# Minibinder design against a YHS domain-containing protein

The target is a YHS domain-containing protein from an Opitutae bacterium.

Target sequence: MNKFYYLFLILPFFNAFSAEKQILCPIFVEDEIDEEEVVEYKGFKVFMCCGTCVKEWNKNPDYYAKVAQSMKTVPQISKVDLSSVKLMFQRFCPLRNDRVVHPGSPSVTFKGHKIYFFKESDIKRKWTKDPESYFKKAREAGLLPQFDKK

Starting binder sequence: DILKKKIRKLVKKLSKKGKGKNPKVKRYIEQAEKILSKPSLTSDDLAKILIILVKITKMLDPKKNKTLRSSIRPIIRQIRQRLLAN

Computed backbone of the complex, before any changes:
């Protein structure tokens, strides 16, 4: 290869080596993908860890895509124009803090703000049994930034 | 950078706790150390470190490493929050 090809290959190789392959689920962000759990999104294949996340993605694809873009979870969609998508201040469930939430997720109103949960049953079975304790823990973990804005 | 310092302390702890004896974990620790040697970390660097820490956590027996895993997870969360911040 000539000098021009070496420079060209080196530049894409550095970028490709760092971020070209999807490893983690964009919704269960600590779980590795399963190649059989796939959605089509704007001409790209996007992979999930499980069927639950496939169903969840389809509830709000643009929102989840924007989150994934910000976290660099799904490199194949890095150039999709999602500038019109607005993200909530709260990105993760306070009880399942590795799970992304969106404006349609189950929620409660607490101390003047909505708090979003990944799983509705967790509201009744966990949150409502000790909301102050869960609230304190979630704020200390930085999971409820809507309470930190002015 | 406070987060970089926290990540470096965690990676040093992983190395000292004998996690460097597992060849797969040792290679991930070395990859993280190489990234952390940069003067500043880009968002791409943080995403790579996130993946490394998730993979190390999955390799640690949850019953034998409860305390160590509990020290990794807050760092993973802080990296995610940094990546999602404006």
């Amino acid at each position: 290869m000539n000098k021009f090809y070496y420079l060209f290959l080196i530049l894409p190789f550095f970028n490709a080596f760092s971020a070209e392959k999807q490893i983690l689920c964009p919704i269960f962000v600590e779980d590795e993908i399963d190649e059989e759990e796939v959605v089509e999104y704007k001409g790209f294949k996007v992979f999930m860890c499980c069927g639950t996340c496939v169903k969840e993605w389809n509830k709000n694809p643009d929102y989840y895509a924007k989150v994934a873009q910000s976290m660099k979870t799904v490199p194949q969609i890095s150039k999709v124009d999602l500038s019109s998508v607005k993200l909530m201040f709260q990105r993760f469930c306070p009880l399942r803090n590795d799970r992304v939430v969106h404006p349609g997720s189950p929620s409660v109103t607490f101390k003047g703000h909505k708090i979003y949960f990944f799983k509705e049953s967790d509201i009744k079975r966990k949150w409502t049994k000790d909301p102050e304790s869960y609230f304190k823990k979630a704020r200390e973990a930085g999971l409820l930034p809507q309470f930190d804005k002015k | 950078d406070i987060l970089k310092k926290k990540i470096r302390k965690l990676v040093k702890k992983l190395s000292k706790k004998g996690k460097g004896k597992n060849p797969k974990v040792k290679r991930y620790i070395e990859q993280a150390e190489k990234i952390l040697s940069k003067p500043s970390l880009t968002s791409d660097d943080l995403a790579k470190i996130l993946i490394i820490l998730v993979k190390i956590t999955k390799m640690l027996d949850p019953k034998k490493n409860k305390t160590l895993r509990s020290s990794i997870r807050p760092i993973i969360r802080q990296i995610r929050q940094r990546l999602l911040a404006n």

All structures and outcomes here are computed rather than measured, with each effect judged by comparing predicted interfaces.

## Contacts with the target's acidic loop

Binder Lys58, in helix 3, hydrogen-bonds to the backbone of target Glu30 and forms a salt bridge with target Asp31. How does Lys58Pro compare with the parent, meaning the best design so far?

Prediction: The mutant ranks worse, and the model cannot place it reliably on the target. Proline has no positive charge to offer Asp31 and no backbone amide hydrogen, so it probably disturbs the helix as well as losing the contacts.

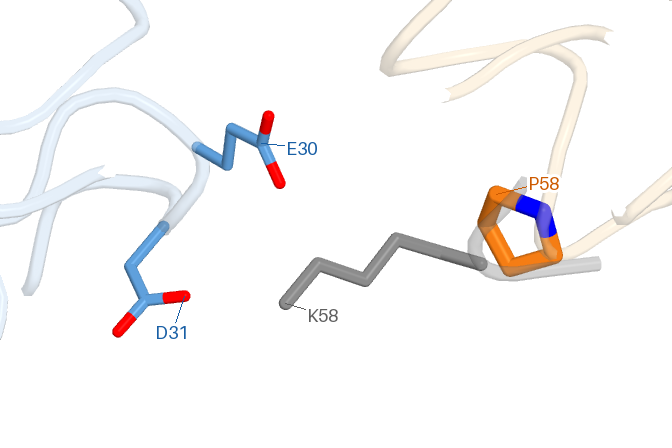
Lys58Pro near target Glu30 and Asp31, with the old side chain in gray, the new one in orange and target residues in blue. Throughout, dashed lines are the polar contacts of just the one model drawn; the text counts only contacts that most of the models share.

What happens when Asp44Gln, Lys58Tyr and Arg80Tyr are combined? Binder Asp44, in helix 3, pairs with target Lys72, and Lys58 with target Asp31. Binder Arg80, in helix 4, lies against target Val29 and Phe92, forms a salt bridge with Glu30 and hydrogen-bonds to the Asn97 backbone.

Prediction: The calculation disfavors this mutant and leaves its position uncertain. Each replacement neutralizes a charge that had a partner on the target, a plausible cause, although their separate effects are unknown.

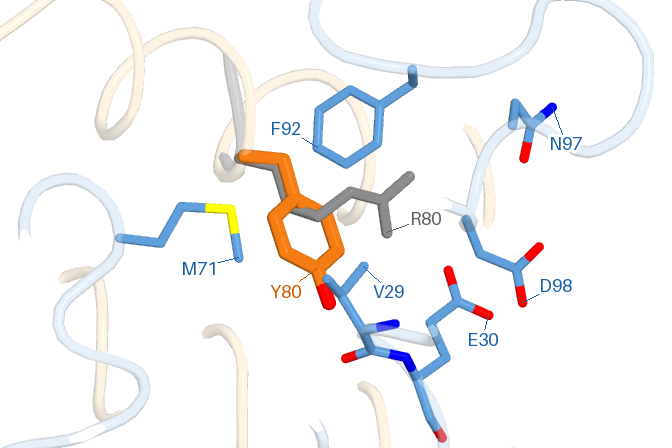
Arg80Tyr, with the mutant laid onto the parent's pose, near target Val29, Glu30, Phe92 and Asn97.

In binder helix 4, Arg73 and Arg80 both pair with target Glu30, while Arg77 rests against target Asn97. How does a mutant with Arg73Met, Arg77Pro and Arg80Lys fare?

Prediction: It ranks worse, with no dependable binding geometry. Methionine removes a charge, proline may kink the helix, and lysine lacks arginine's broad hydrogen-bonding group. Any of these could be responsible.

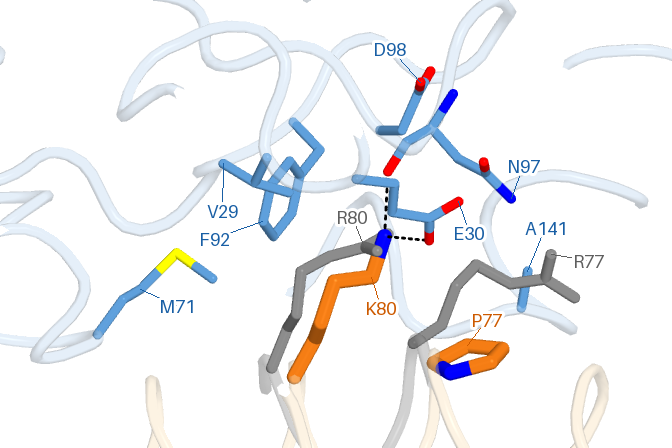
Arg80Lys and Arg77Pro near target Val29, Glu30, Phe92 and Asn97.

## The surface around target Met71

Binder Leu83, near the end of helix 4, sits against Met71 in a target helix. What does Leu83Glu do?

Prediction: This replacement is strongly disfavored, and no trustworthy complex emerges. Pressing a carboxylate against methionine would strip away its water without supplying a partner charge, so the position probably needs a nonpolar side chain.

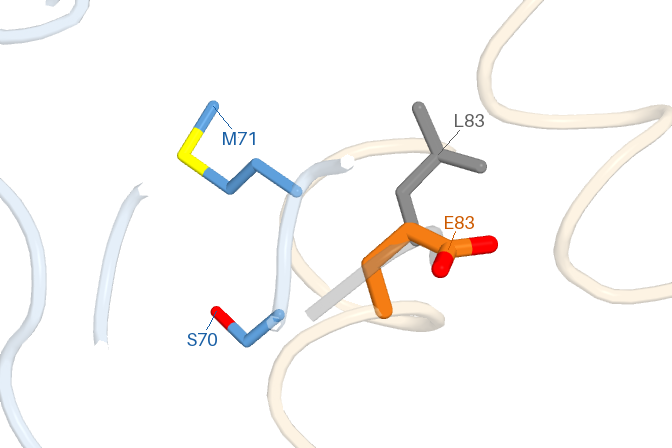
Leu83Glu beside target Ser70 and Met71.

Binder Asp44 pairs with target Lys72, binder Val54 in helix 3 touches target Leu24 and Glu30, and binder Leu83 meets target Met71. What follows from Asp44Pro, Val54Glu and Leu83Met together?

Prediction: The mutant ranks far worse, and its docking is unresolved. Glu54 would bring a negative charge up to Glu30, and Pro44 gives up a salt bridge. Met83 is chemically the mildest change, but it is not tested alone.

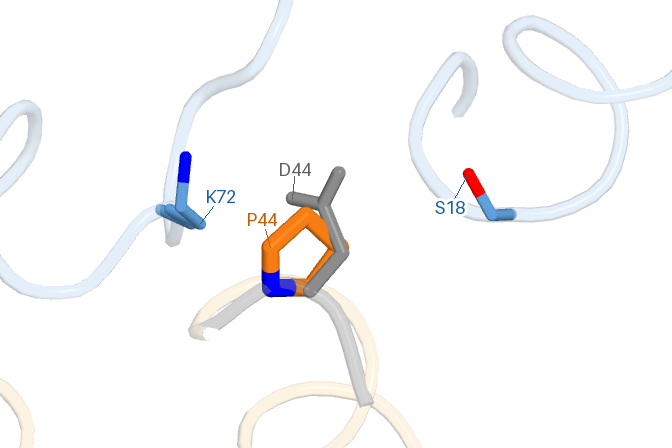
Asp44Pro, with the mutant laid onto the parent's pose, near target Ser18 and Lys72.

Binder Leu84, in helix 4, nestles among target Met71, Arg91 and Phe92 and makes a backbone hydrogen bond to Arg91. How does Leu84Asn fare alongside Lys58Arg and Arg73Gln, which alter the binder's partners for target Asp31 and Glu30?

Prediction: The calculation strongly disfavors the combination and cannot settle on a placement. Polar asparagine seems a poor match for the largely nonpolar site, though losing the charge of Arg73 or enlarging residue 58 may also matter.

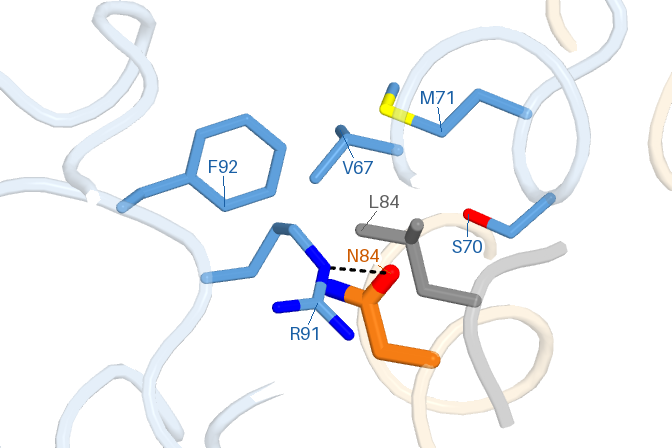
Leu84Asn among target Val67, Ser70, Met71, Arg91 and Phe92.

## The edges of the interface

Binder Lys48, in helix 3, has no consistent contact with the target. What is the effect of Lys48Arg?

Prediction: The ranking is about the same, and the parent is kept. Arg48 forms a salt bridge with target Glu20, but such a pair may add little if it remains exposed to water.

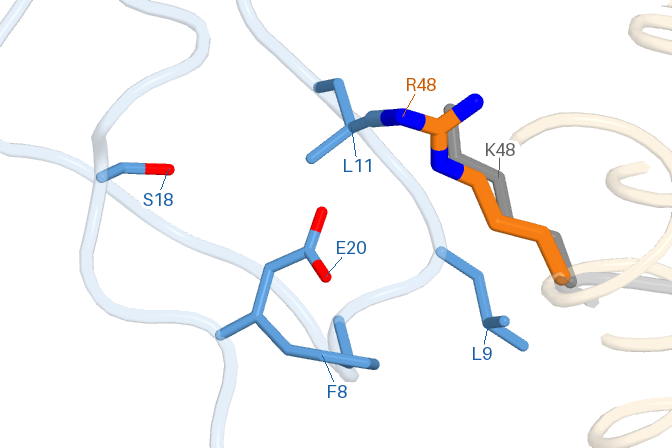
Lys48Arg near target Leu11, Ser18 and Glu20.

Binder Gln81, in helix 4, hydrogen-bonds to the backbone of target Ala141 and Gly142. How does Gln81Phe rank?

Prediction: It is roughly level with the parent and is not retained. The ring lies against target Phe92 and Leu143, and binder Arg80 gains contact with target Met71. The new nonpolar contacts may simply offset the lost hydrogen bonds.

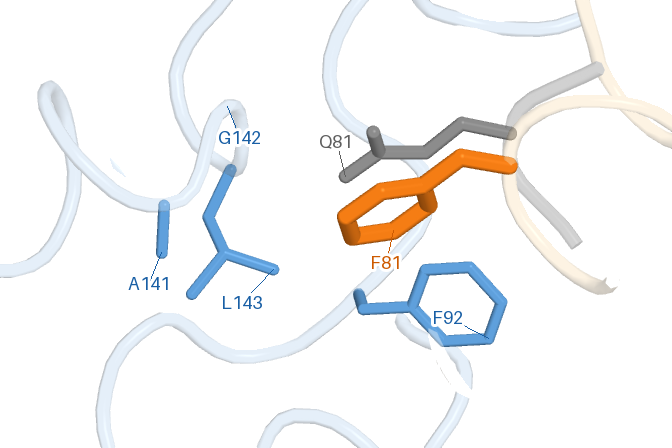
Gln81Phe near target Phe92, Ala141, Gly142 and Leu143.

What if the same glutamine, with its bonds to the target's Ala141 and Gly142 backbone, undergoes the replacement Gln81Glu?

Prediction: This mutant ranks far better and becomes the parent. Glu81 makes no persistent target contact, while binder Arg80 again reaches target Met71. Since Gln81Phe gains that contact without improving, the contacts do not explain the result. A longer-range attraction to target Arg91 is one possibility.

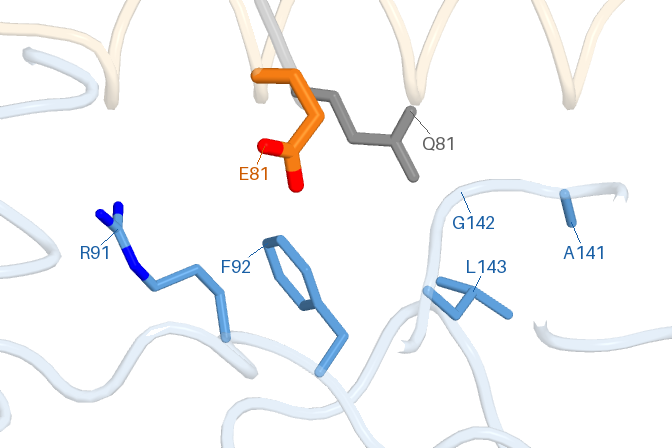
Gln81Glu near target Arg91, Phe92, Ala141, Gly142 and Leu143.

## The contact faces of helices 3 and 4

In this parent, binder Lys34 in helix 2 makes no regular target contact, Lys48 touches target Ala19, and Lys58 still engages target Glu30 and Asp31. What do Lys34Glu, Lys48Ile and Lys58Tyr do together?

Prediction: They are heavily disfavored, and the model finds no convincing arrangement of the complex. The binder loses considerable positive charge, which may matter beside the target's acidic loop. Both mutants carrying Tyr58 rank worse, but neither isolates it.

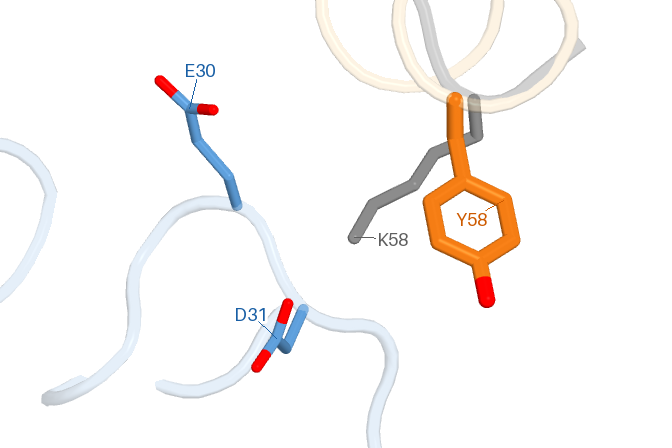
Lys58Tyr, with the mutant laid onto the parent's pose, near target Glu30 and Asp31.

Binder Ala47, in helix 3, sits against target Lys72. In helix 4, Ile76 grazes target Glu30 and Glu81 has no stable partner. How does the combination of Ala47Asn, Ile76Leu and Glu81Gly compare?

Prediction: It ranks far worse. Asn47 only brushes target Met71 and Lys72, Leu76 rests on Glu30, and Gly81 finds no partner. Binder Lys58 also loses its bond to the Glu30 backbone. Asparagine may fit poorly where alanine allowed a close approach, or losing Glu81 may undo the earlier gain.

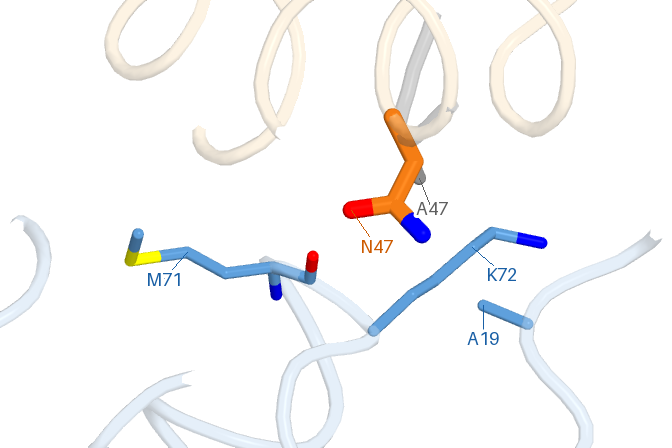
Ala47Asn near target Ala19, Met71 and Lys72.

Binder Leu84 now contacts target Val67, Met71, Arg91 and Phe92 and keeps its backbone hydrogen bond to Arg91. What does Leu84Ile do by itself?

Prediction: The calculation disfavors it by a wide margin. Ile84 still meets Met71, Arg91 and Phe92, but the Val67 contact and the hydrogen bond disappear. Isoleucine branches closer to the backbone than leucine, which may spoil the fit in this particular parent.

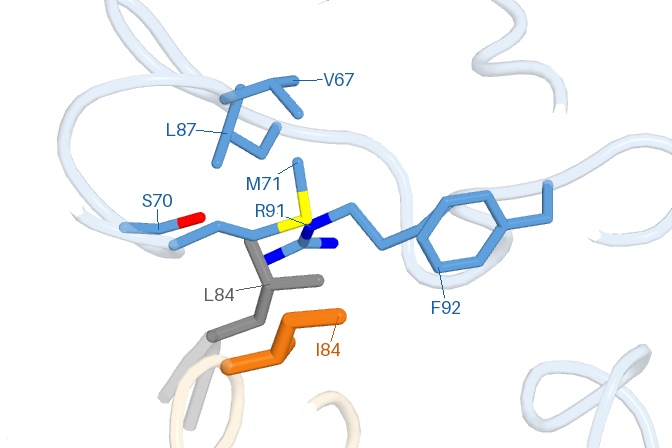
Leu84Ile among target Val67, Met71, Arg91 and Phe92.

Binder Leu50, in helix 3, makes no lasting contact with the target. How does Leu50Asn fare?

Prediction: It is favored by the calculation and carried forward. Asn50 makes only marginal contact with target Leu24, too little to account for the gain. An indirect effect on how the binder's helices sit is possible.

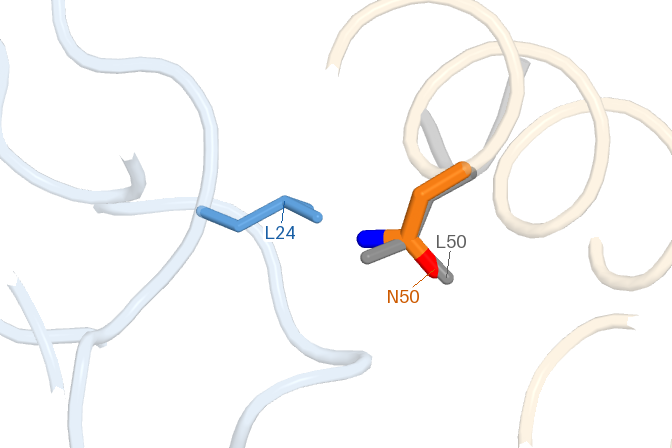
Leu50Asn near target Leu24.

What happens with Lys58Asn, Arg77Phe and Leu84Ile together? Binder Lys58 engages target Glu30 and Asp31, Arg77 now touches target Ala141 and hydrogen-bonds to its backbone, and Leu84 occupies its site by target Met71 and Phe92.

Prediction: The mutant ranks better, and all three replacements enter the parent. Asn58 keeps the bond to the Glu30 backbone but gives up the Asp31 salt bridge. Phe77 lies against target Phe92, Gly142 and Leu143, while Ile84 contacts Ser70, Met71, Arg91 and Phe92. Binder Glu81 now forms a salt bridge with Arg91.

The aromatic contacts and new charge pair are plausible sources of the gain, though no replacement can be credited individually. Leu84Ile alone was strongly disfavored in the previous parent, so either its surroundings now suit it or the other changes outweigh its cost.

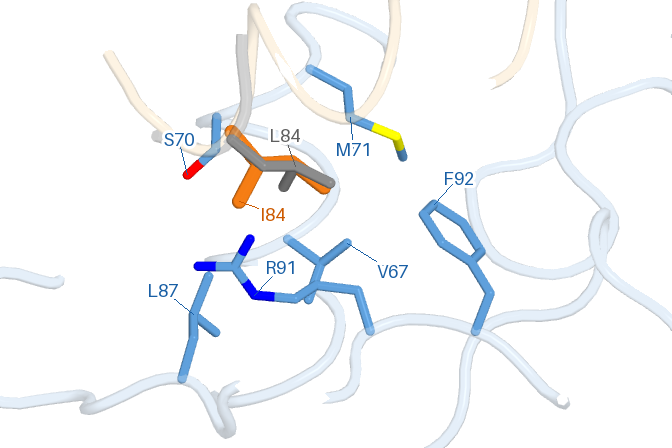
Leu84Ile among target Ser70, Met71, Arg91 and Phe92.

## Binder loops and the helices facing target Glu30

Binder Ser40 lies in a loop and has no sustained target contact. Does Ser40Thr change the ranking?

Prediction: The calculation is essentially indifferent, and the parent stays. Thr40 also remains clear of the target. Binder Lys55 gains contact with target Glu32, without evident benefit.

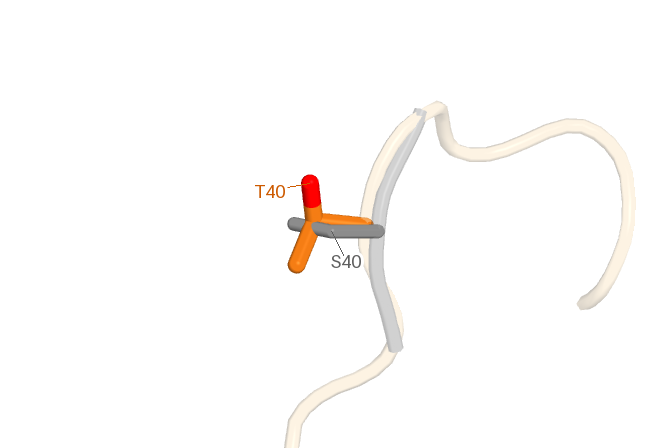
Ser40Thr, with no target residue close enough to be drawn.

Binder Gly18, in another loop, likewise has no regular target partner. What about Gly18Ala?

Prediction: It ranks about the same and is not adopted. Ala18 gains no contact, and the loop apparently tolerates the added methyl group.

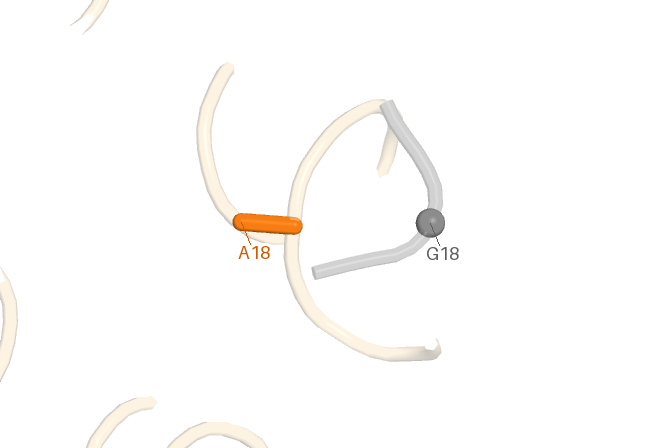
Gly18Ala, with no target residue near enough to be shown.

Binder Val54 touches target Leu24 and Glu30, Ile76 only skims Glu30, and Asn86, at the binder's C-terminus, has no stable partner. How do Val54Ala, Ile76Gly and Asn86Gln fare together?

Prediction: The calculation favors this mutant, and all three replacements are kept. Ala54 retains contact with Leu24 and Glu30, whereas Gly76 and Gln86 have no consistent partner. Binder Lys55 now lies against target Glu32, Asn58 hydrogen-bonds to Glu32, and Arg73 touches target Asn97, although Arg80 loses its bond to the Asn97 backbone. Smaller side chains may let the acidic loop settle closer, but the individual contributions are unresolved.

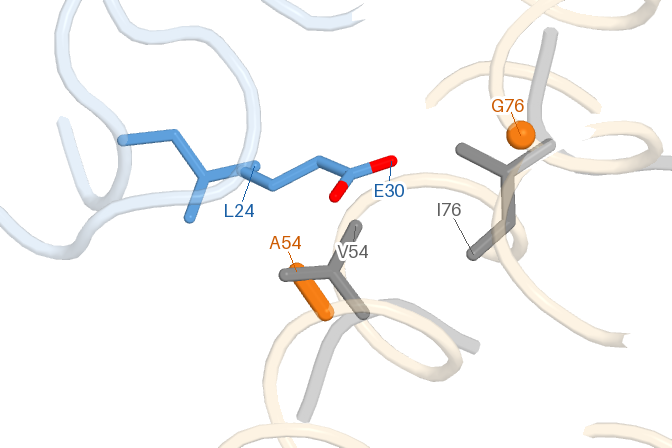
Val54Ala and Ile76Gly near target Leu24 and Glu30.

## The whole interface

This last mutant is the best design overall. It ranks far better than the start and has a confidently predicted interface. It carries Leu50Asn, Val54Ala, Lys58Asn, Ile76Gly, Arg77Phe, Gln81Glu, Leu84Ile and Asn86Gln.

Final binder sequence: DILKKKIRKLVKKLSKKGKGKNPKVKRYIEQAEKILSKPSLTSDDLAKINIILAKITNMLDPKKNKTLRSSIRPIGFQIRERLIAQ

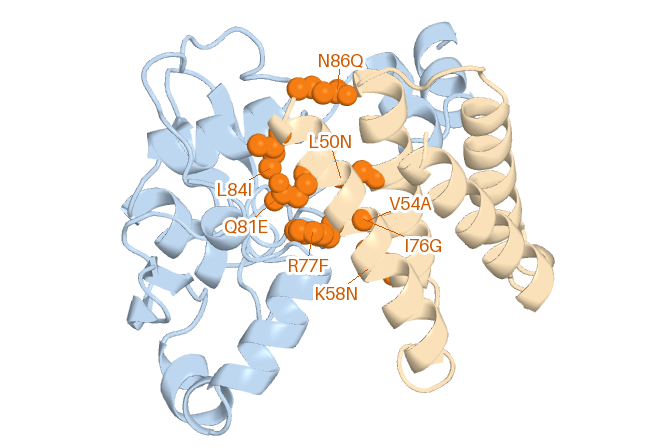
The final complex, with the target in pale blue, the binder in pale orange and side chains that differ from the start as orange spheres.

The predictions favor a binder whose helix 4 covers the target's Met71 and Phe92 with nonpolar groups. Binder Leu83 meets Met71, Phe77 lies on Phe92 and Leu143, and residue 84 needs a hydrophobic side chain whose best shape may depend on its neighbors. Glutamate at 81 gives a large predicted gain and, in the later designs, pairs with target Arg91.

At the target's acidic loop, the favored designs keep binder Arg73 and Arg80 for Glu30 and Lys55 for Glu32, with a hydrogen-bond donor at 58. Along helix 3, they keep Asp44 and a small Ala47 against target Lys72, and Ile51 against target Ile23 and Leu24. Asparagine is favored at 50, and small residues at 54 and 76 are favored as part of a combination.

The predictions argue against proline at 58 and a negative charge at 83. With less certainty, because the replacements come in groups, they also discourage other prolines in the contact helices, tyrosine at 58, an acid at 54, a polar residue at 84 and removal of the charges that pair with target Glu30 and Lys72.